# A nanobody against 4a-hydroxytetrahydrobiopterin dehydratase

The target is a 4a-hydroxytetrahydrobiopterin dehydratase from Myxococcota, a member of an enzyme family that helps recycle pterin cofactors. The site is a helical surface where charged side chains lie among more hydrophobic ones.

Target sequence: MAKKVDDDAIAAFLKGAEDWSREGDSIVRDFKAASDRDAVRAIGRIADLAIGANHHPELTWVYDSLHIVLSTHDVGGLTKKDLHLAGCIDDVLADTPSA

Starting nanobody: QVQLQESGGGLVAAGGSLRLSCAASGNISSIRIMGWYRQAPGKERELVASINIVDITNYADSVKGRFTISRDNAKNTVYLAMASLKPEDTAVYYCAAARRWNATPYVSDPSAYDYWGQGTQVTVSS

The predicted pose of the binder on its target:
């Protein structure tokens, strides 16, 4: 359901998801893997999550580093899908060797 | 460590209603999803409903429109409101909780859940 979440709900989520920060209408996370191979494995798993959820982040990959941006353009902000996918991405990255 | 305590089960006539409760205690800040499963005699444990900490819900097709899952954050409790009960809803109902988000907003696989309650019997008489 593409309903924009309010600022209090976003703040509550971010309190428990410390690697994410709000930038305007988006939430963003950076991650440095132990290697470029580890980064690519994480990308594949994140892509699988996005496809399954029918909701896609912006991903930027440079060598061993990922920059991940979530937003729901339809509503000009964040939805429950953004917050859920951020949680799922955190699970993937927790299982990814990091630098 | 998380402990889950179910309550609210019992015997009810077909067409009736029950409300199950599951209170969570212990390291509850680690929980991302809570849900209800049921197991009828001779059958496998099956998802009934789940809810995550951003209030995304999932329901088995057999209970959609009749059952409602909800949360009370202040009490760390999830509820299953069951209406229009049928004899085929007779089962032991288990509360379950998971520490991880999963690949989709809906978790049907019981192996994804880390913590389980003892179960509460619901019996629907015809």
């Amino acid at each position: 359901m593409a309903k924009k979440v309010d600022d209090d709900a976003i703040a509550a989520f971010l309190k428990g998801a410390e690697d994410w920060s709000r930038e305007g209408d988006s939430i963003v996370r950076d991650f440095k893997a132990a290697s470029d191979r580890d980064a690519v494995r994480a990308i594949g798993r994140i892509a699988d999550l996005a496809i399954g959820a029918n909701h896609h982040p912006e991903l930027t990959w440079v060598y061993d580093s990922l920059h991940i941006v979530l937003s729901t353009h339809d509503v000009g902000g964040l939805t429950k899908k953004d917050l859920h996918l951020a949680g799922c991405i955190d699970d993937v990255l927790a299982d990814t060797p990091s630098a | 460590q998380v402990q889950l305590q179910e309550s609210g089960g019992g015997l009810v006539a077909a067409g009736g209603s029950l409300r199950l409760s599951c209170a969570a205690s212990g390291n509850i800040s680690s929980i991302r999803i809570m849900g209800w499963y049921r197991q009828a005699p001779g059958k496998e444990r099956e998802l009934v409903a789940s809810i995550n900490i951003v209030d995304i819900t999932n329901y088995a097709d057999s209970v959609k429109g009749r059952f409602t899952i909800s949360r009370d954050n202040a009490k760390n409790t999830v509820y299953l409101a069951m209406a229009s009960l049928k004899p085929e809803d007779t089962a032991v109902y288990y509360c379950a909780a998971a520490r991880r988000w999963n690949a989709t907003p809906y978790v049907s696989d019981p192996s994804a859940y880390d913590y389980w309650g003892q179960g509460t019997q619901v019996t629907v008489s015809s």

Residues are numbered sequentially along each chain, without an antibody numbering scheme. All structures and effects on binding are computed rather than measured, and may be mistaken.

At the start, the binder's CDR2 lies against target Lys80, Leu83 and His84, and its Asn52 hydrogen-bonds to that histidine. CDR3 covers the neighboring surface and reaches target Asp91 and Asp95. Each design is compared with the reference, the best design up to that point, from which it is made.

## The loops around target His84

W101P + N102G, in CDR3, is disfavored by the calculation. Binder Trp101 rests against target Phe13, His84, Gly87, Cys88 and Asp91 and hydrogen-bonds to Asp91 through its backbone, while Asn102 only grazes the surface. The variant has no reliable pose. Proline lacks both the broad ring and the backbone NH, and glycine adds flexibility, so either edit could be responsible.

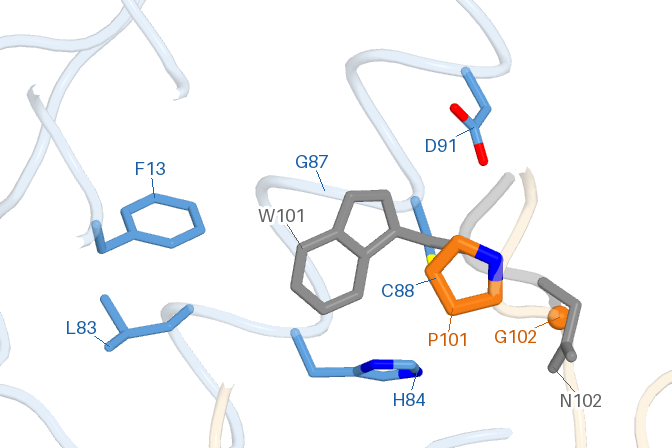
W101P + N102G is laid onto the reference pose near target Phe13, His84, Cys88 and Asp91, with old side chains gray, new ones orange and target residues blue. Here and below, any dashes link polar atoms that lie close in one sampled model; only those that persist from model to model count as bonds in the text.

The calculation disfavors I56Q, in CDR2. Binder Ile56 leans on target Lys80 and His84, and with glutamine the complex is no longer modelled with confidence. A compact hydrocarbon probably suits the lysine's aliphatic stem and the histidine ring better than a flexible amide.

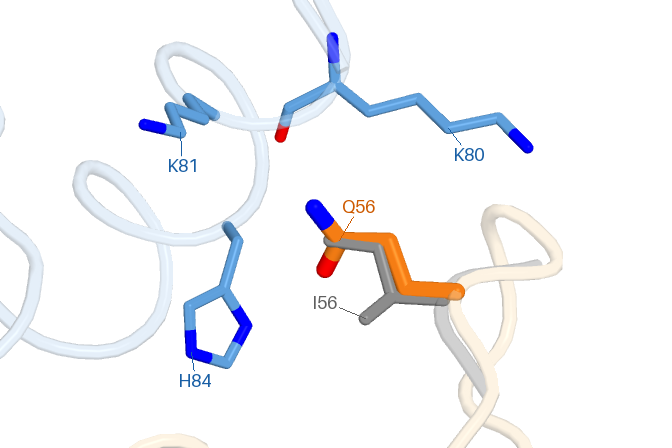
I56Q is overlaid on the reference pose beside target Lys80, Lys81 and His84.

N102A, in CDR3, is disfavored as well. Binder Asn102 merely brushes target His84, Cys88 and Asp91, yet alanine leaves the pose uncertain. Such faint contacts do not explain the result.

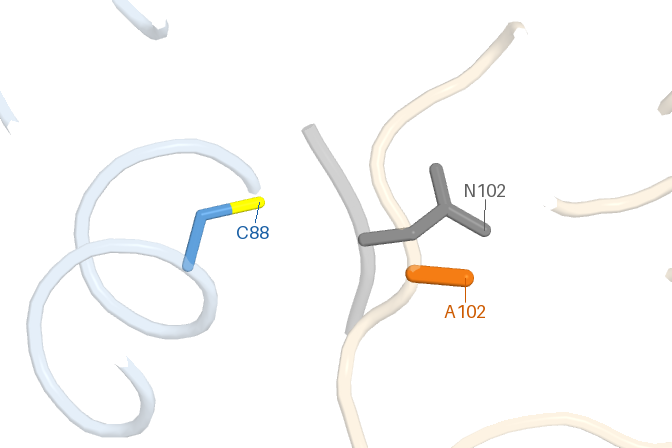
N102A is shown with target Cys88.

I28S + A103W, spanning CDR1 and CDR3, is disfavored by the calculation. Binder Ile28 has no lasting contact with the target, and Ala103 just reaches target Leu49. No dependable pose emerges after the edits. Tryptophan may be too large for the space at 103, though an effect of the serine cannot be excluded.

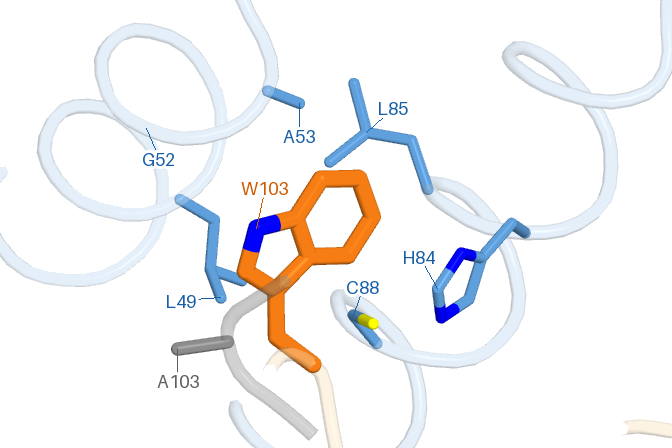
A103W is shown among target Leu49, Gly52, His84 and Cys88.

With V54Y, in CDR2, the calculation prefers the reference. Binder Val54 sits against target Leu83, a pairing of aliphatic side chains, whereas the tyrosine variant cannot be placed with confidence. The long phenolic side chain plausibly crowds a spot that valine already fills.

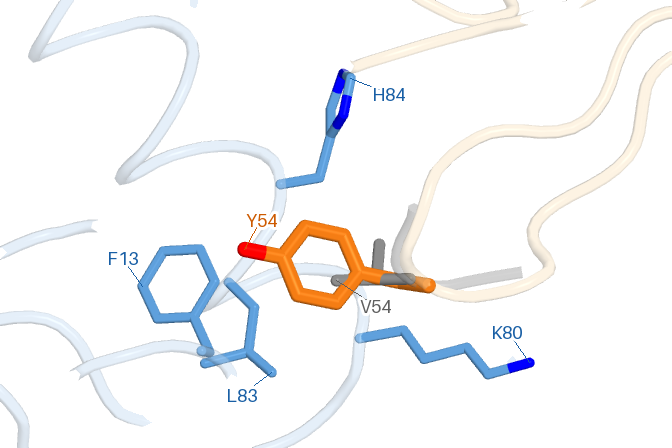
V54Y is superposed on the reference pose near target Phe13, Lys80, Leu83 and His84.

## CDR3 and the flanking contacts

T104V + A112N, both in CDR3, is strongly favored by the calculation and becomes the reference. Neither position touches the target steadily, before or after, and the gains appear elsewhere. Binder Arg32 hydrogen-bonds to the backbone of target Gly16, Val54 now meets target His84, and the backbone of Asn102 bonds to target Asp91. This suggests a change in how the loops are presented, which cannot be assigned to either edit alone.

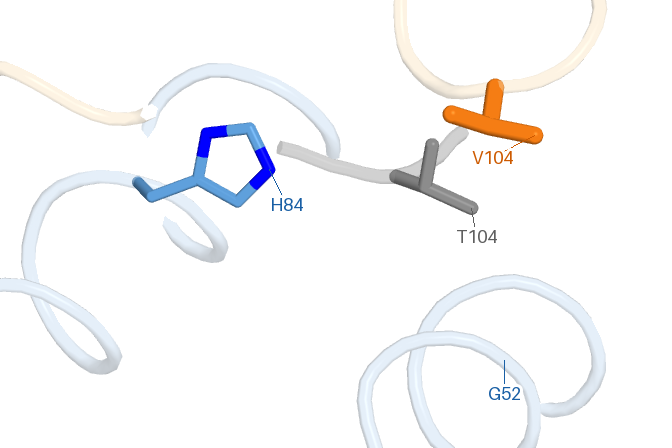
T104V is shown with target Gly52 and His84.

D55T + R100H, in CDR2 and CDR3, is strongly disfavored. Binder Asp55 only skims target Lys80 in this reference. Arg100, however, lies against target Asp91, hydrogen-bonds to its backbone and forms a salt bridge with target Asp95. The variant has no trustworthy pose. Histidine is shorter than arginine and mostly neutral, so losing the salt bridge is a likely cost, although removing the negative charge near Lys80 may also matter.

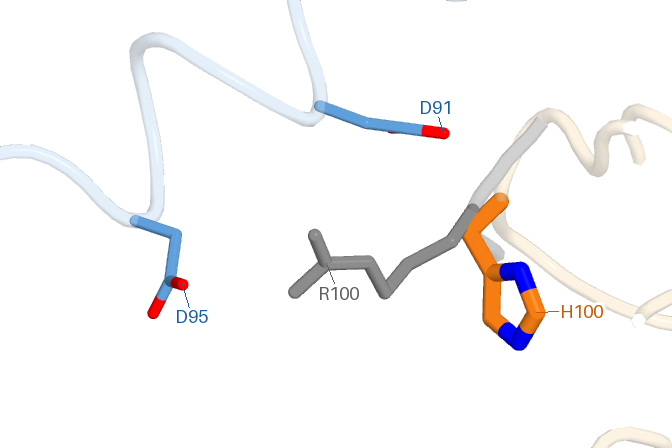
R100H is shown beside target Asp91 and Asp95.

The calculation heavily disfavors R32K, in CDR1. Binder Arg32 donates a hydrogen bond to the backbone of target Gly16, while lysine makes no stable contact. Since the charge is preserved, the reach and geometry of the guanidinium group appear to count in this pose.

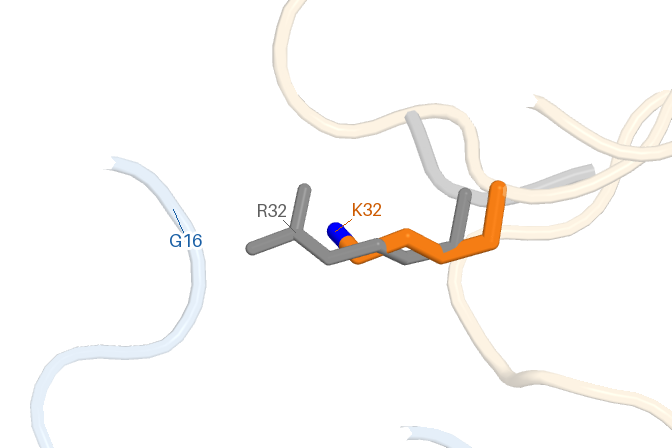
R32K is shown with target Gly16.

W101F, in CDR3, is disfavored by the calculation. Phenylalanine keeps tryptophan's backbone bond to target Asp91 and its packing against His84, Gly87 and Cys88, but gives up the packing against Phe13 and Asp91. Binder Val54 picks up a contact with Phe13, while Asn102 loses its backbone bond to Asp91. The smaller ring apparently covers too little of a surface that the indole spans.

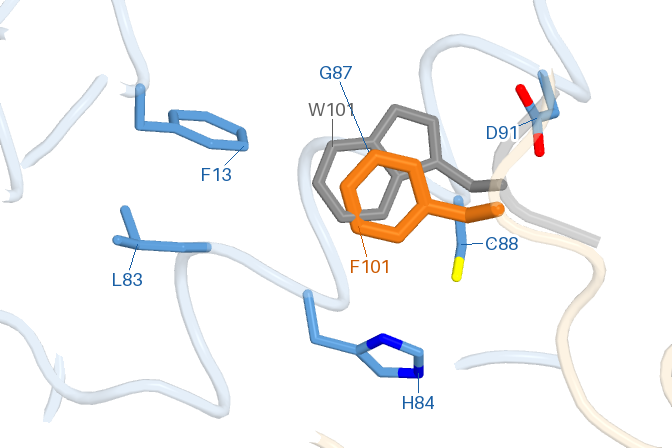
W101F is shown among target Phe13, His84, Gly87, Cys88 and Asp91.

A103G, also in CDR3, is favored by the calculation and is carried forward. Binder Ala103 presses on target Cys88, whereas glycine only lightly touches Leu49, His84 and Cys88. Binder Val104 now settles against target Gly52 and Tyr106 against target Leu49, although Arg32 loses its bond to Gly16. Removing the methyl group may give the loop the room or backbone freedom to reach these residues.

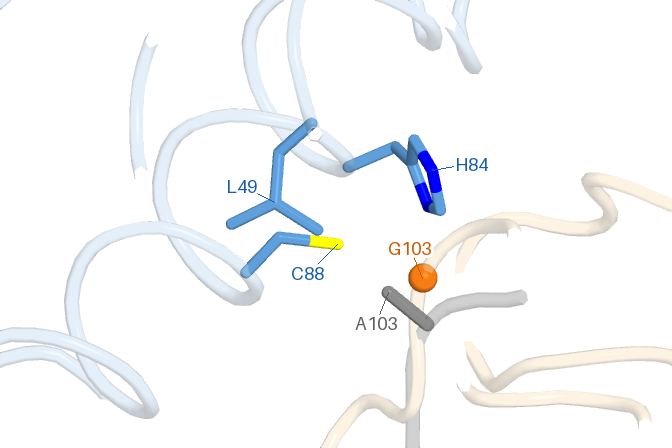
A103G is shown near target Leu49, His84 and Cys88.

## The surface from target Leu49 to Asp95

I56V + N102A, in CDR2 and CDR3, is disfavored relative to this new reference. Valine at binder position 56 retains isoleucine's contacts with target Lys80 and His84. At 102, the backbone hydrogen bond to target Asp91 fades to a slight touch. That is the visible loss, but the shorter side chain at 56 may contribute too.

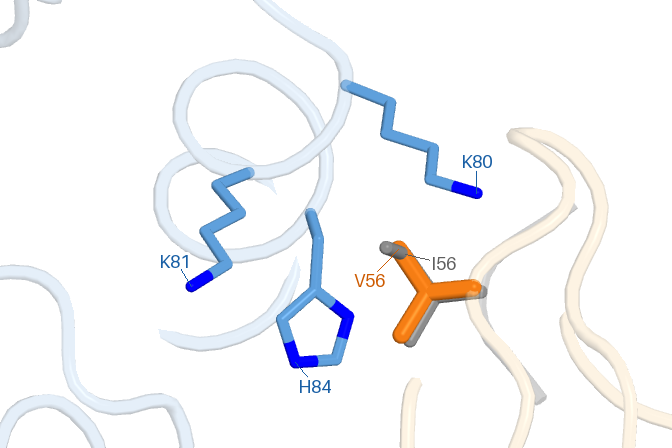
I56V is shown against target Lys80, Lys81 and His84.

The calculation strongly disfavors G103L + Y106R, both in CDR3. Binder Gly103 lies close to target Leu49, His84 and Cys88, and Tyr106 rests on Leu49. After the edits the pose is unresolved. Leucine adds bulk where space seems scarce, and arginine puts a charge in place of an aromatic ring on a hydrophobic residue. Either could upset the fit.

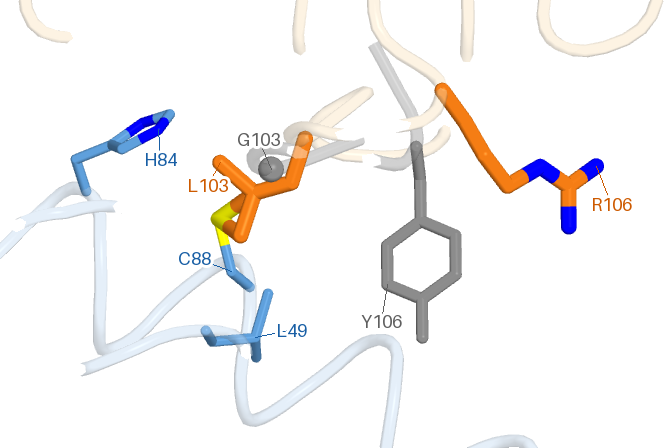
G103L + Y106R is shown with target Leu49, His84 and Cys88.

I56V + D114N, in CDR2 and CDR3, is also strongly disfavored. Binder Ile56 lies on target Lys80 and His84, Asp114 makes no steady target contact, and the variant yields no convincing pose. Valine has kept those contacts in another pairing, so Asp114 may help support CDR3, but the edits are not tested separately.

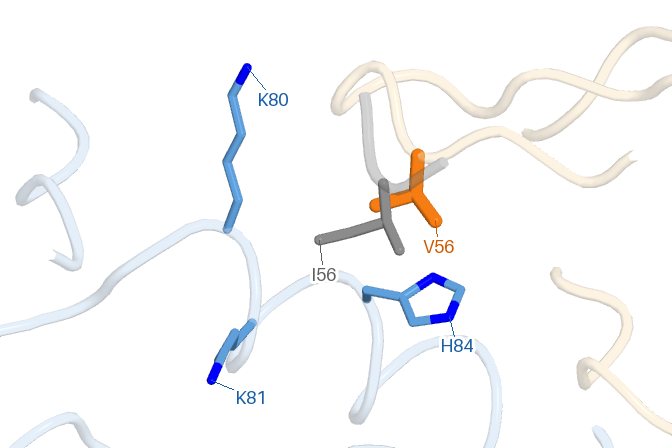
I56V, from the design with D114N, is shown beside target Lys80, Lys81 and His84.

For I56V + R100Y, in the same two loops, the calculation favors the reference by a wide margin. The edits shorten the binder side chain against target Lys80 and His84 and replace the arginine that lies along target Asp91 and pairs with Asp95. No secure pose remains. Tyrosine cannot form a salt bridge, which points again to a need for positive charge at 100, though valine may share the blame.

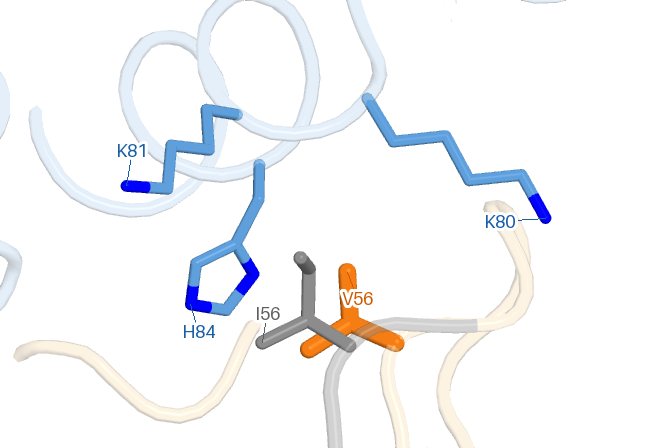
I56V, from the design with R100Y, is shown near target Lys80, Lys81 and His84.

## Binder position 102 and CDR1

N102A alone is disfavored by the calculation on the current reference. The backbone of binder Asn102 hydrogen-bonds to target Asp91, while Ala102 hardly reaches it. Alanine has the same backbone groups, so the effect is presumably indirect, with asparagine helping to position the loop in this sequence.

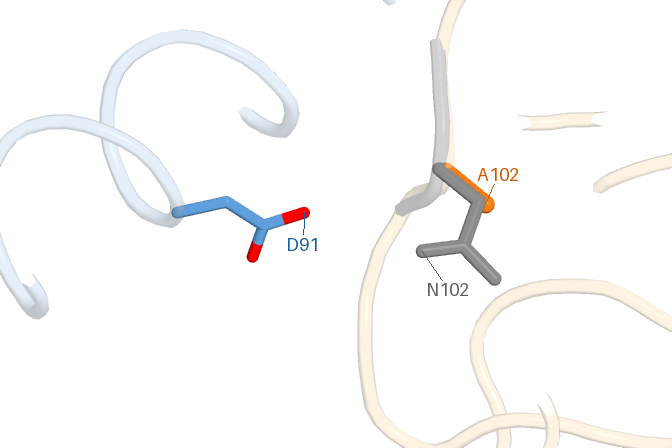
N102A is shown beside target Asp91.

R32K + N102A is likewise disfavored. Binder Arg32 now only grazes target Gly16, and lysine has no persistent contact, while Ala102 again loses the bond to target Asp91. The setback is milder than the earlier one for R32K, perhaps because the arginine no longer has a hydrogen bond to lose.

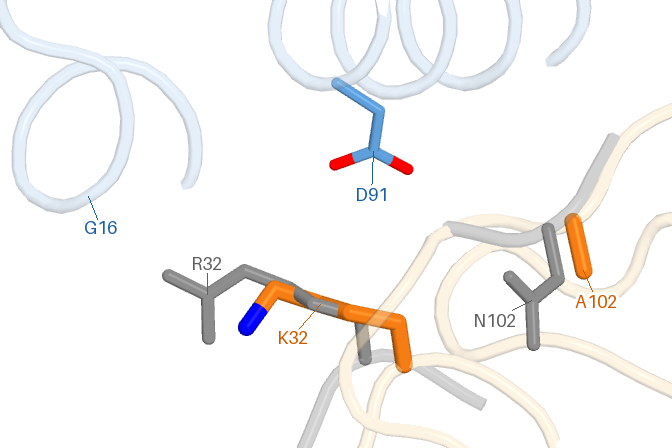
R32K + N102A is shown with target Gly16 and Asp91.

I33L + N102A, in CDR1 and CDR3, is favored by the calculation and becomes the reference. Neither isoleucine nor leucine at binder position 33 has a steady target contact. Here, however, Ala102 keeps the backbone bond to target Asp91, while binder Pro105 gains packing and Tyr106 a hydrogen bond with target Asp48. Because N102A alone is disfavored on the same reference, the improvement depends on I33L, at least in this pairing. Leucine may alter the packing within the nanobody that supports CDR3.

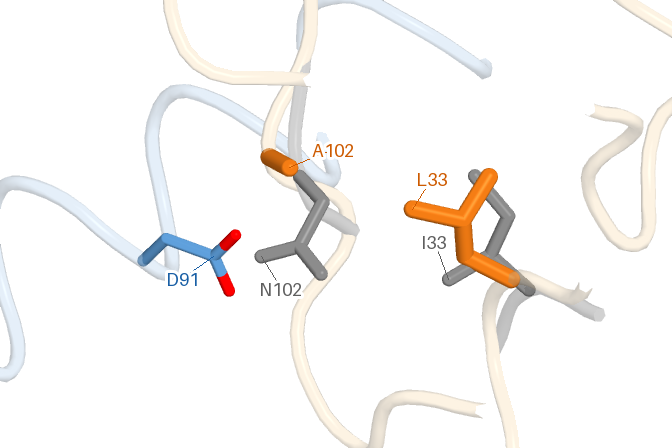
I33L + N102A is shown with target Asp91.

## The whole interface

The best design overall carries I33L + N102A + A103G + T104V + A112N. The calculation strongly favors it over the start and models its interface with confidence.

Final sequence: QVQLQESGGGLVAAGGSLRLSCAASGNISSIRLMGWYRQAPGKERELVASINIVDITNYADSVKGRFTISRDNAKNTVYLAMASLKPEDTAVYYCAAARRWAGVPYVSDPSNYDYWGQGTQVTVSS

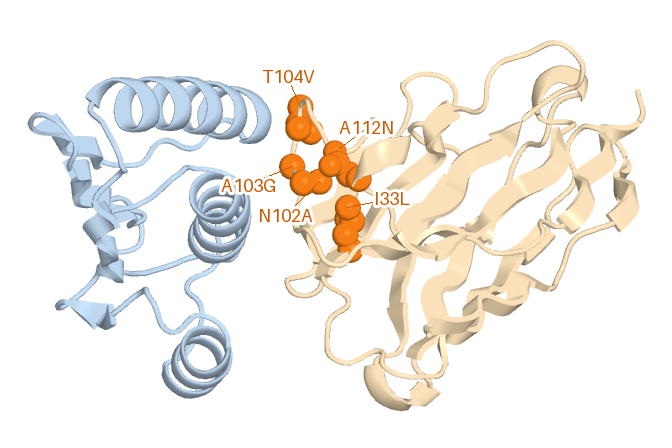
The final complex is shown with the target pale blue, the binder pale orange and side chains that differ from the start as orange spheres.

The predictions favor a broad aromatic side chain at binder position 101, where tryptophan spans target Phe13, His84, Gly87, Cys88 and Asp91. They favor keeping Arg100 opposite target Asp95, and a CDR3 backbone that bonds to Asp91 from both 101 and 102. In CDR2, modest aliphatic residues at 54 and 56 suit target Lys80, Lys81, Leu83 and His84, alongside hydrogen bonds from Asn52 to His84 and from the Asp55 backbone to Lys80.

Further along CDR3, the preferred arrangement is glycine at 103, with Val104 on target Gly52, Pro105 on Asp48, and Tyr106 covering Leu49 and bonding to Asp48. Positions without steady target contact can matter too: alanine at 102 is favored only together with Leu33. The predictions advise against tyrosine at 54, glutamine at 56, a smaller ring at 101 and lysine at 32. Less certainly, since those edits come only in pairs, they argue against bulk at 103 and against giving up the charge at 100.